Side-chain swaps in a nanobody designed against adenylosuccinate synthetase

The target was a bacterial adenylosuccinate synthetase, with this sequence: MWFYAVVARYSAMIGGIDRWALMKMDVLDGFETIKVCVAYECDGERIDSVPASISKFARCKPVYEEFKGWNCSTREATSFEELPVQAQKYVRWIEELTRVPVSILSVGPNRTHTIVLDV

The starting nanobody, numbered sequentially rather than by an antibody scheme, was: DVQLVESGGGSVQAGGSLRLSCAASGKTYLILAMGWFRQAPGKEREGVAAGDYVTGNTYYADSVKGRFTVSLDNAENTVYLQMNSLKPEDTALYYCAASTRIIHGYLDPREYNYWGQGTQVTVSS

Co-folded model of the target and the binder:
Amino acid sequence: MWFYAVVARYSAMIGGIDRWALMKMDVLDGFETIKVCVAYECDGERIDSVPASISKFARCKPVYEEFKGWNCSTREATSFEELPVQAQKYVRWIEELTRVPVSILSVGPNRTHTIVLDV
Amino acid sequence: DVQLVESGGGSVQAGGSLRLSCAASGKTYLILAMGWFRQAPGKEREGVAAGDYVTGNTYYADSVKGRFTVSLDNAENTVYLQMNSLKPEDTALYYCAASTRIIHGYLDPREYNYWGQGTQVTVSS
């Protein structure tokens, strides 16, 4: 369930992705800490990119950064401003880590739980 | 697109306490870290204490550890600096700063891109 920023940034660069949809943010509502993979440790060295070698990547271990959770429900939010401030910062942090803006958030299973961001 | 306003500065005798506040306004969701810096006459601006909204971790200069406490109030978009056991060498203009970028040196003023106007703290012996 954790977000992998290194792989996401790589995929955006090679795939021409210019906007994210962050799905099921409400799944994070109950976590005191939320982990995001921000780097890999490969052969004793920290790297922040996906290596071209499949065998090297198979030896890599994710390095997580812990994000302080918001510990409240996001399901009632109908706009970005209605999200807990810490959840708003989570979205901003993902944008900073991946260098790609987020255009859509989901805080629940229904279409009414979709928040469209102004990009 | 963030504004910072400090308050709570003033004069106090050595051993006393003060609490500084910094209110952020504007696009505050962009703020990933906030910190307090100070500059005494004839000295360079130095980091005092900082907090990271990402992890909730706090950082302190060695000269203030155990005496100062920084706290972040996400709901109020405010950072506080509780200053206890104040010494005359704590006399300085205290600045609030914010960063909207991922930073690694939390007490390094070069990593902060928004600044308040400063509030004077004077500690007399």
């Amino acid at each position: 369930m954790w977000f992998y920023a290194v792989v996401a940034r790589y995929s955006a660069m090679i795939g021409g992705i210019d906007r994210w949809a962050l799905m099921k943010m409400d799944v994070l509502d109950g976590f005191e800490t939320i982990k995001v993979c921000v780097a890999y440790e490969c052969d004793g060295e920290r790297i922040d990119s996906v290596p071209a070698s499949i065998s090297k990547f198979a030896r890599c271990k994710p390095v997580y950064e812990e994000f302080k959770g918001w510990n409240c429900s996001t399901r009632e939010a109908t706009s970005f401003e209605e999200l807990p401030v810490q959840a708003q910062k989570y979205v901003r942090w993902i944008e900073e880590l991946t260098r790609v803006p987020v255009s859509i958030l989901s805080v629940g299973p229904n279409r009414t739980h979709t928040i469209v961001l102004d990009v | 697109d963030v504004q910072l306003v400090e308050s709570g500065g003033g004069s106090v005798q050595a051993g006393g306490s003060l609490r500084l506040s910094c209110a952020a306004s504007g696009k505050t969701y962009l703020i990933l870290a906030m910190g307090w810096f100070r500059q005494a006459p004839g000295k360079e601006r130095e980091g005092v204490a900082a907090g990271d909204y990402v992890t909730g971790n706090t950082y302190y200069a060695d000269s203030v550890k155990g005496r100062f406490t920084v706290s972040l109030d996400n709901a109020e978009n405010t950072v506080y600096l509780q200053m206890n056991s104040l010494k005359p060498e704590d006399t300085a203009l205290y600045y609030c700063a914010a960063s909207t970028r991922i930073i690694h040196g939390y007490l390094d003023p070069r990593e902060y891109n928004y600044w308040g106007q400063g509030t004077q703290v004077t500690v007399s012996s």

All structures and binding effects here were computed, and only experiments could confirm them.

Trial 1 put tryptophan in place of the nanobody's Leu30, valine in place of Thr55, proline in place of Arg101 and tyrosine in place of Ile102. Leu30 had rested against the target's Arg92, and Ile102 against its Trp93, Glu96 and Leu97. Thr55 had only grazed target residues Glu65, Glu66 and Lys68, as Arg101 had Glu96. The result was a large predicted loss against the baseline, the best design so far. No reliable binding arrangement emerged, and no single swap could be blamed.

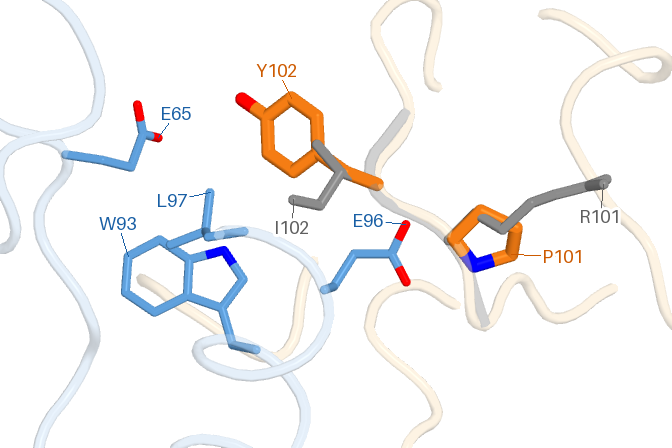
Tyrosine in place of Ile102 and proline in place of Arg101, overlaid on the earlier pose, with old side chains gray, new ones orange and the target's Glu65, Trp93, Glu96 and Leu97 blue. Each close-up shows one of several predicted models, with close polar atoms joined by dashes; some don't hold up in repeat predictions, and the text doesn't count them.

Trial 2 placed leucine at Tyr53 of CDR2, which had lain against the target's Lys89 and hydrogen-bonded through its backbone to Gln86. This one swap brought a large predicted loss. The nanobody could no longer be placed with confidence, suggesting that a flat ring suited the long hydrocarbon stem of Lys89 better than a branched side chain did.

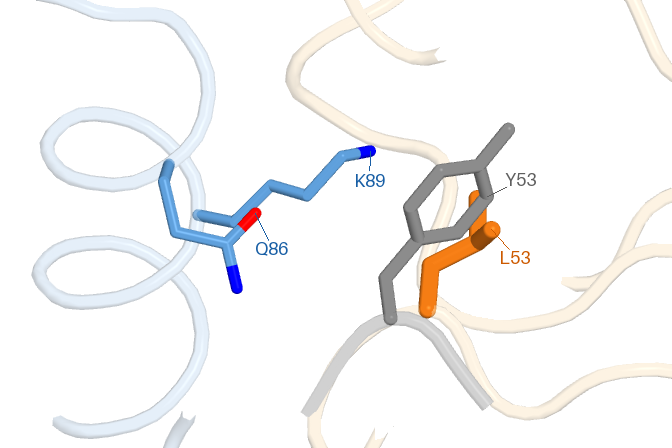
Leucine in place of Tyr53, with the target's Gln86 and Lys89.

Trial 3 tested arginine in place of His104, a CDR3 residue with no lasting target contact. Predicted binding was essentially unchanged, and the swap was dropped. The arginine found no steady partner either, which probably explained its indifference, although the nanobody's Asn74 lost contact with the target's Val85.

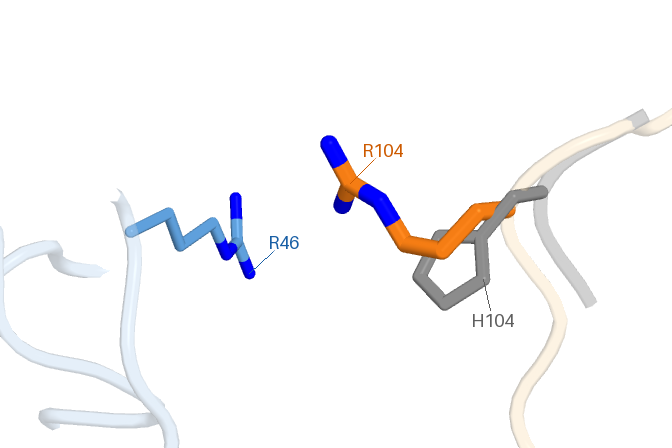
Arginine in place of His104, with the target's Arg46.

Trial 4 combined glycine in place of Leu30, methionine in place of Val54, alanine in place of Thr55 and valine in place of Ile102. Val54 had nestled against the target's Phe67 and Trp93, with a backbone-to-backbone hydrogen bond to Lys68; the other three sat as in trial 1. The prediction was level with the baseline, which stayed. Met54 kept the valine's contacts and added a backbone bond to Gln86, while Ala55 met Glu66 and the nanobody's Leu32 reached Glu96. However, Gly30 hardly reached Arg92, Val102 lost Trp93, and Asn74 left Val85 and Lys89. These changes may have cancelled out.

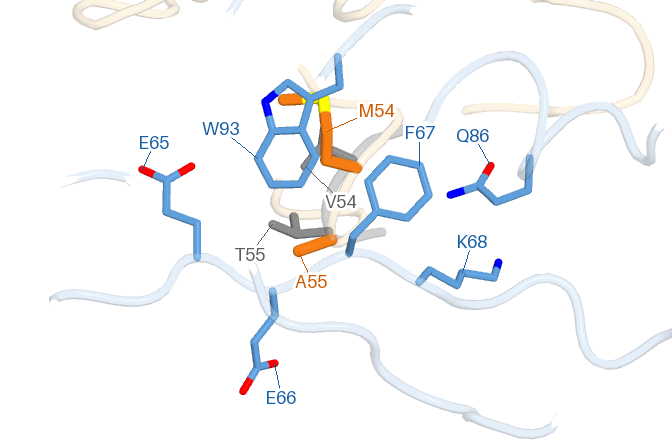
Methionine in place of Val54 and alanine in place of Thr55, with the target's Glu66, Phe67, Lys68, Gln86 and Trp93.

Trial 5 introduced isoleucine in place of Leu32, glutamine in place of Tyr53 and alanine in place of Gly56. Leu32 had leaned on the target's Trp93, Tyr53 had engaged Gln86 and Lys89, and Gly56 had brushed Lys68. A large predicted loss followed, with no dependable model of the complex. Removal of the ring at 53 was a plausible cause, given trial 2, though the other swaps could have contributed.

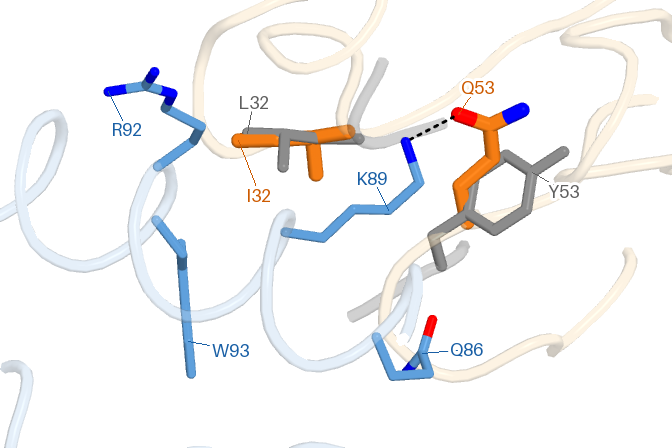
Glutamine in place of Tyr53 and isoleucine in place of Leu32, with the target's Gln86, Lys89, Arg92 and Trp93.

Trial 6 put serine in place of Tyr29, phenylalanine in place of Tyr53 and asparagine in place of Thr55. Tyr29, in CDR1, had lain against the target's Phe80 and Gln88, Tyr53 against Lys89, and Thr55 loosely beside Glu65, Glu66 and Lys68. Together they gave a predicted gain and became the baseline. Ser29 kept Phe80 and traded Gln88 for a hydrogen bond to Arg92. Phe53 preserved the tyrosine's contacts, so the hydroxyl appeared dispensable, and Asn55 remained peripheral. Elsewhere, the nanobody's Asn74 lost Lys89, and its Thr100 lost a backbone bond to Arg92. The serine's new bond may have helped, but its share was not isolated.

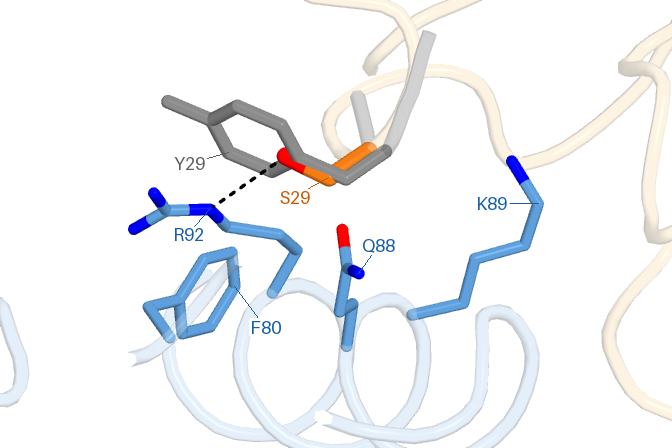
Serine in place of Tyr29, with the target's Phe80, Gln88, Lys89 and Arg92.

Trial 7 restored tyrosine in place of both Ser29 and Phe53 and added proline in place of Tyr106. Ser29 had contacted the target's Phe80 and Arg92, Phe53 its Gln86 and Lys89, and Tyr106 nothing consistently. The outcome was a predicted loss. Tyr29 regained Gln88 and Thr100 recovered its bond to Arg92, but the serine's bond was gone, and Pro106 made no steady contact. This was consistent with a preference for serine at 29, without proving it.

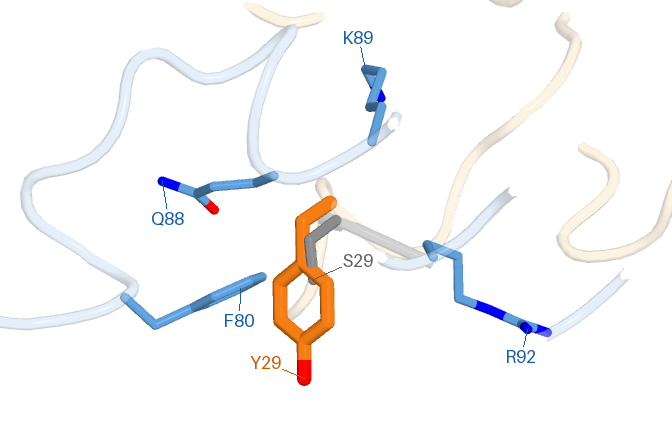
Tyrosine in place of Ser29, with the target's Phe80, Gln88, Lys89 and Arg92.

Trial 8 examined tyrosine in place of Arg101, a CDR3 residue in only glancing contact with the target's Glu96. The calculation returned a large predicted loss. Tyr101 grazed Glu96 just as the arginine had, so the contacts did not explain the drop. Attraction between a positive side chain and the glutamate may have mattered even without close contact.

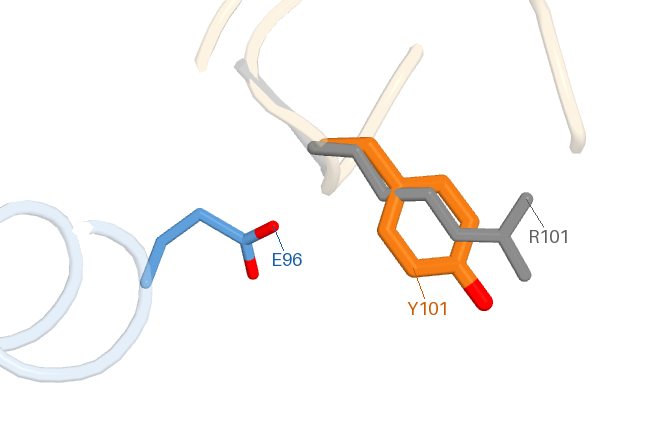
Tyrosine in place of Arg101, with the target's Glu96.

Trial 9 used aspartate in place of Ser29, proline in place of Leu30 and lysine in place of Arg101. Ser29 and Leu30 had both engaged the target's Arg92, the serine also touching Phe80, and Arg101 had sat near Glu96. The set produced a large predicted loss. Its binding geometry was unresolved; proline, which restricts the backbone, might have distorted CDR1.

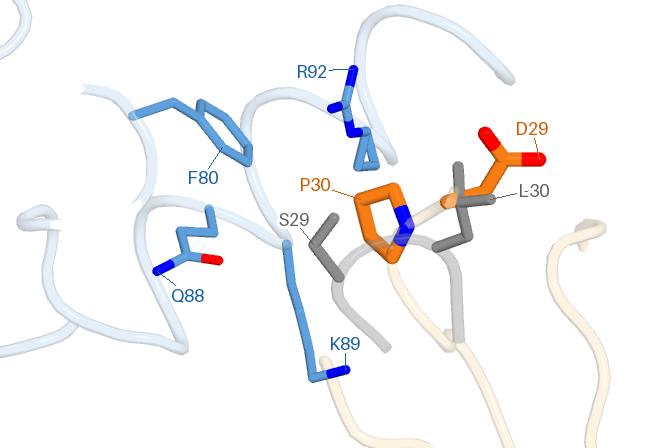
Aspartate in place of Ser29 and proline in place of Leu30, overlaid on the earlier pose, with the target's Phe80, Gln88, Lys89 and Arg92.

Trial 10 put tyrosine in place of Leu30, which had rested against the target's Arg92. A predicted gain made this the new baseline. Tyr30 both lay against Arg92 and hydrogen-bonded to it. Tyrosine offers a broad face and a polar hydroxyl, a combination that probably suited the arginine better than leucine's purely nonpolar side chain.

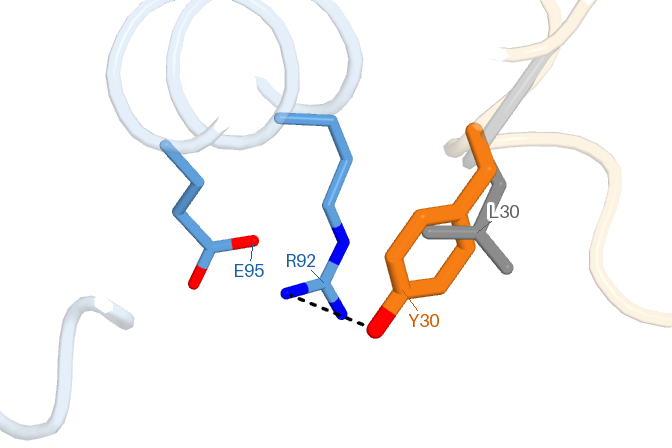
Tyrosine in place of Leu30, with the target's Arg92 and Glu95.

Trial 11 brought glutamate in place of Ser29, aspartate in place of both Tyr30 and Ile31, and histidine in place of Arg101. Ser29 and Tyr30 had held the target's Arg92, Ile31 had bonded through its backbone to Lys89, and Arg101 had skimmed Glu96. The predicted loss was large, and no credible complex was obtained. Although the acids were introduced near basic target residues, their attraction may not have repaid the lost packing and the cost of shedding water.

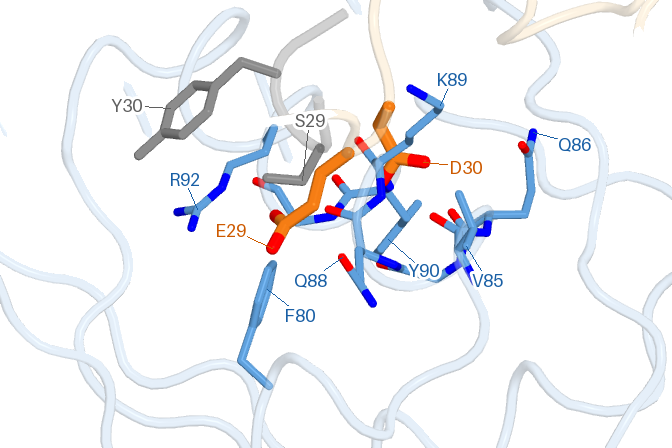
Glutamate in place of Ser29 and aspartate in place of Tyr30, overlaid on the earlier pose, with target residues including Phe80, Lys89 and Arg92.

Trial 12 tried isoleucine in place of Val54, which had contacted the target's Phe67 and Trp93 and the backbone of Lys68. No clear change was predicted, and the baseline stood. Ile54 kept all these contacts, and the neighbouring Asn55 gained a hydrogen bond to the backbone of the target's Glu66. The aromatic patch seemed to accept the extra carbon without rewarding it.

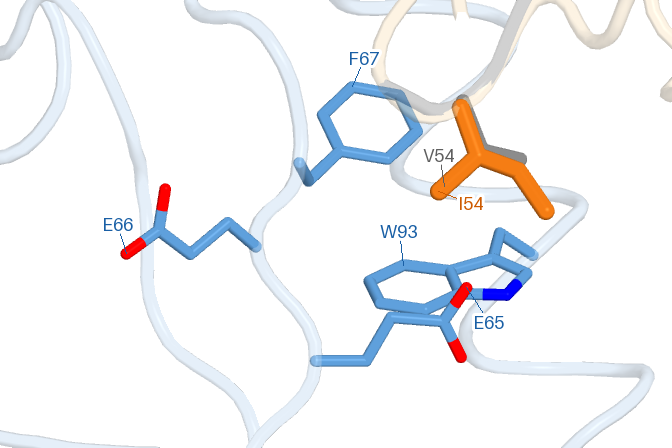
Isoleucine in place of Val54, with the target's Glu65, Glu66, Phe67 and Trp93.

Trial 13 put asparagine in place of Thr28, glutamate in place of both Ser29 and Tyr30, and phenylalanine in place of Ile31. Thr28 and Ile31 had made backbone hydrogen bonds to the target's Lys89, and the two residues between them had bonded to Arg92. This gave a large predicted loss. The nanobody's placement became uncertain, perhaps because so much of CDR1's fit to the target helix was altered at once.

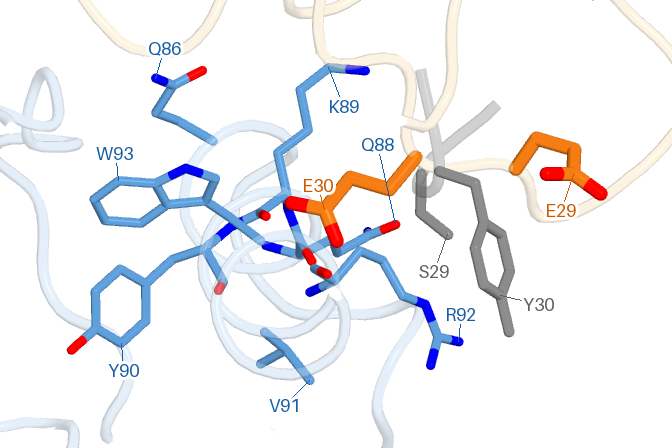
Glutamate in place of Ser29 and Tyr30, overlaid on the earlier pose, with target residues including Gln88, Lys89, Arg92 and Trp93.

Trial 14 combined isoleucine in place of Val54, aspartate in place of Gly56, lysine in place of Ile102 and proline in place of Tyr106. Val54 had contacted the target's Phe67, Lys68 and Trp93, and Ile102 its Trp93, Glu96 and Leu97, while Gly56 and Tyr106 had lacked stable partners. The combination yielded a predicted gain and was carried forward. Ile54 retained the valine's contacts, and Asp56 settled against Lys68 and formed a salt bridge with it. Lys102 only brushed Glu65, Trp93 and Glu96, and Pro106 had no steady partner. Since Ile54 alone had been neutral, the salt bridge was a likely contributor, though it was not tested separately.

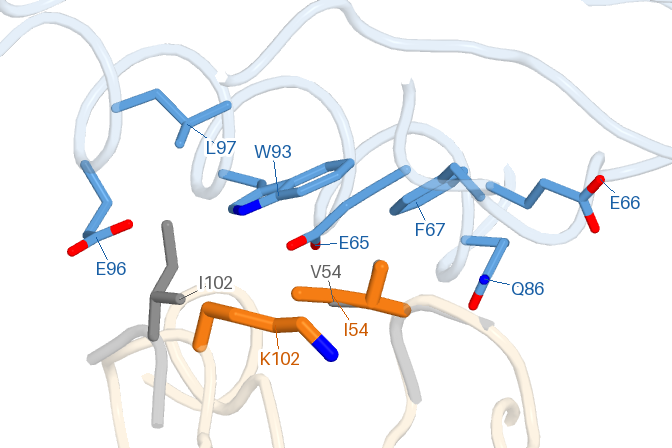
Isoleucine in place of Val54 and lysine in place of Ile102, with target residues including Glu65, Phe67, Trp93, Glu96 and Leu97.

Trial 15 tested lysine in place of Arg101, which by then lay against the target's Glu96. The prediction hardly moved, and arginine was kept. Lys101 touched Glu96 only lightly, so preserving the positive charge may have mattered more than close packing.

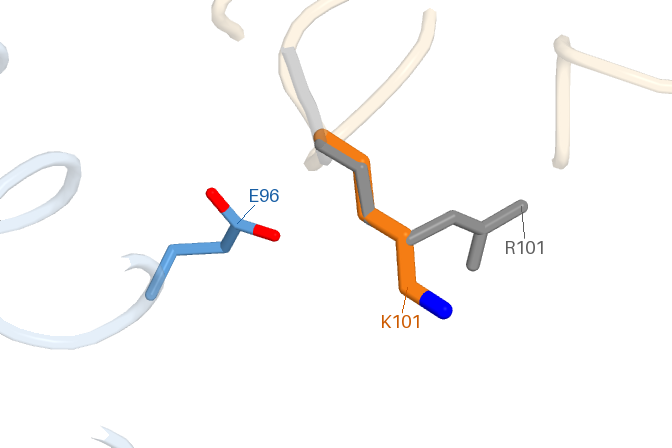
Lysine in place of Arg101, with the target's Glu96.

The best design came from trial 14. It showed a large predicted gain over the start and a confidently modelled interface, and carried Ser29, Tyr30, Phe53, Ile54, Asn55, Asp56, Lys102 and Pro106 as its changes.

Its sequence was: DVQLVESGGGSVQAGGSLRLSCAASGKTSYILAMGWFRQAPGKEREGVAAGDFINDNTYYADSVKGRFTVSLDNAENTVYLQMNSLKPEDTALYYCAASTRKIHGPLDPREYNYWGQGTQVTVSS

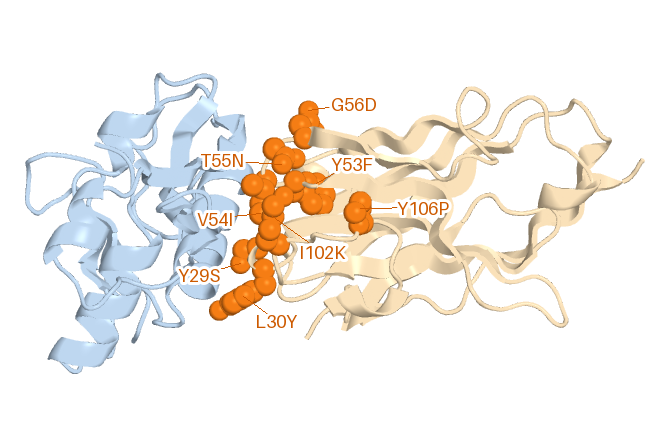
The whole final complex, with the target pale blue, the nanobody pale orange and side chains that differ from the start as orange spheres.

The predictions favored a binder that gripped the target's helical face at Gln86, Lys89, Arg92 and Trp93, together with the strand bearing Phe67 and Lys68. In CDR1, this meant tyrosine at 30 and probably serine at 29 for Arg92, with backbone bonds from Thr28 and Ile31 to Lys89 and with Leu32 against Trp93. In CDR2, it meant an aromatic ring at 53 for Lys89, a hydrophobic side chain at 54 for Phe67 and Trp93, and probably aspartate at 56 for Lys68. CDR3 fared best with a positive residue at 101 near Glu96, while the framework's Asn74 and Asn77 bonded to Gln86 and Lys89, respectively. Leucine at 53 and tyrosine at 101 were each strongly disfavored on their own. Acidic residues at 29 to 31 and proline at 30 or 101 also looked best avoided, although they were only tested alongside other swaps.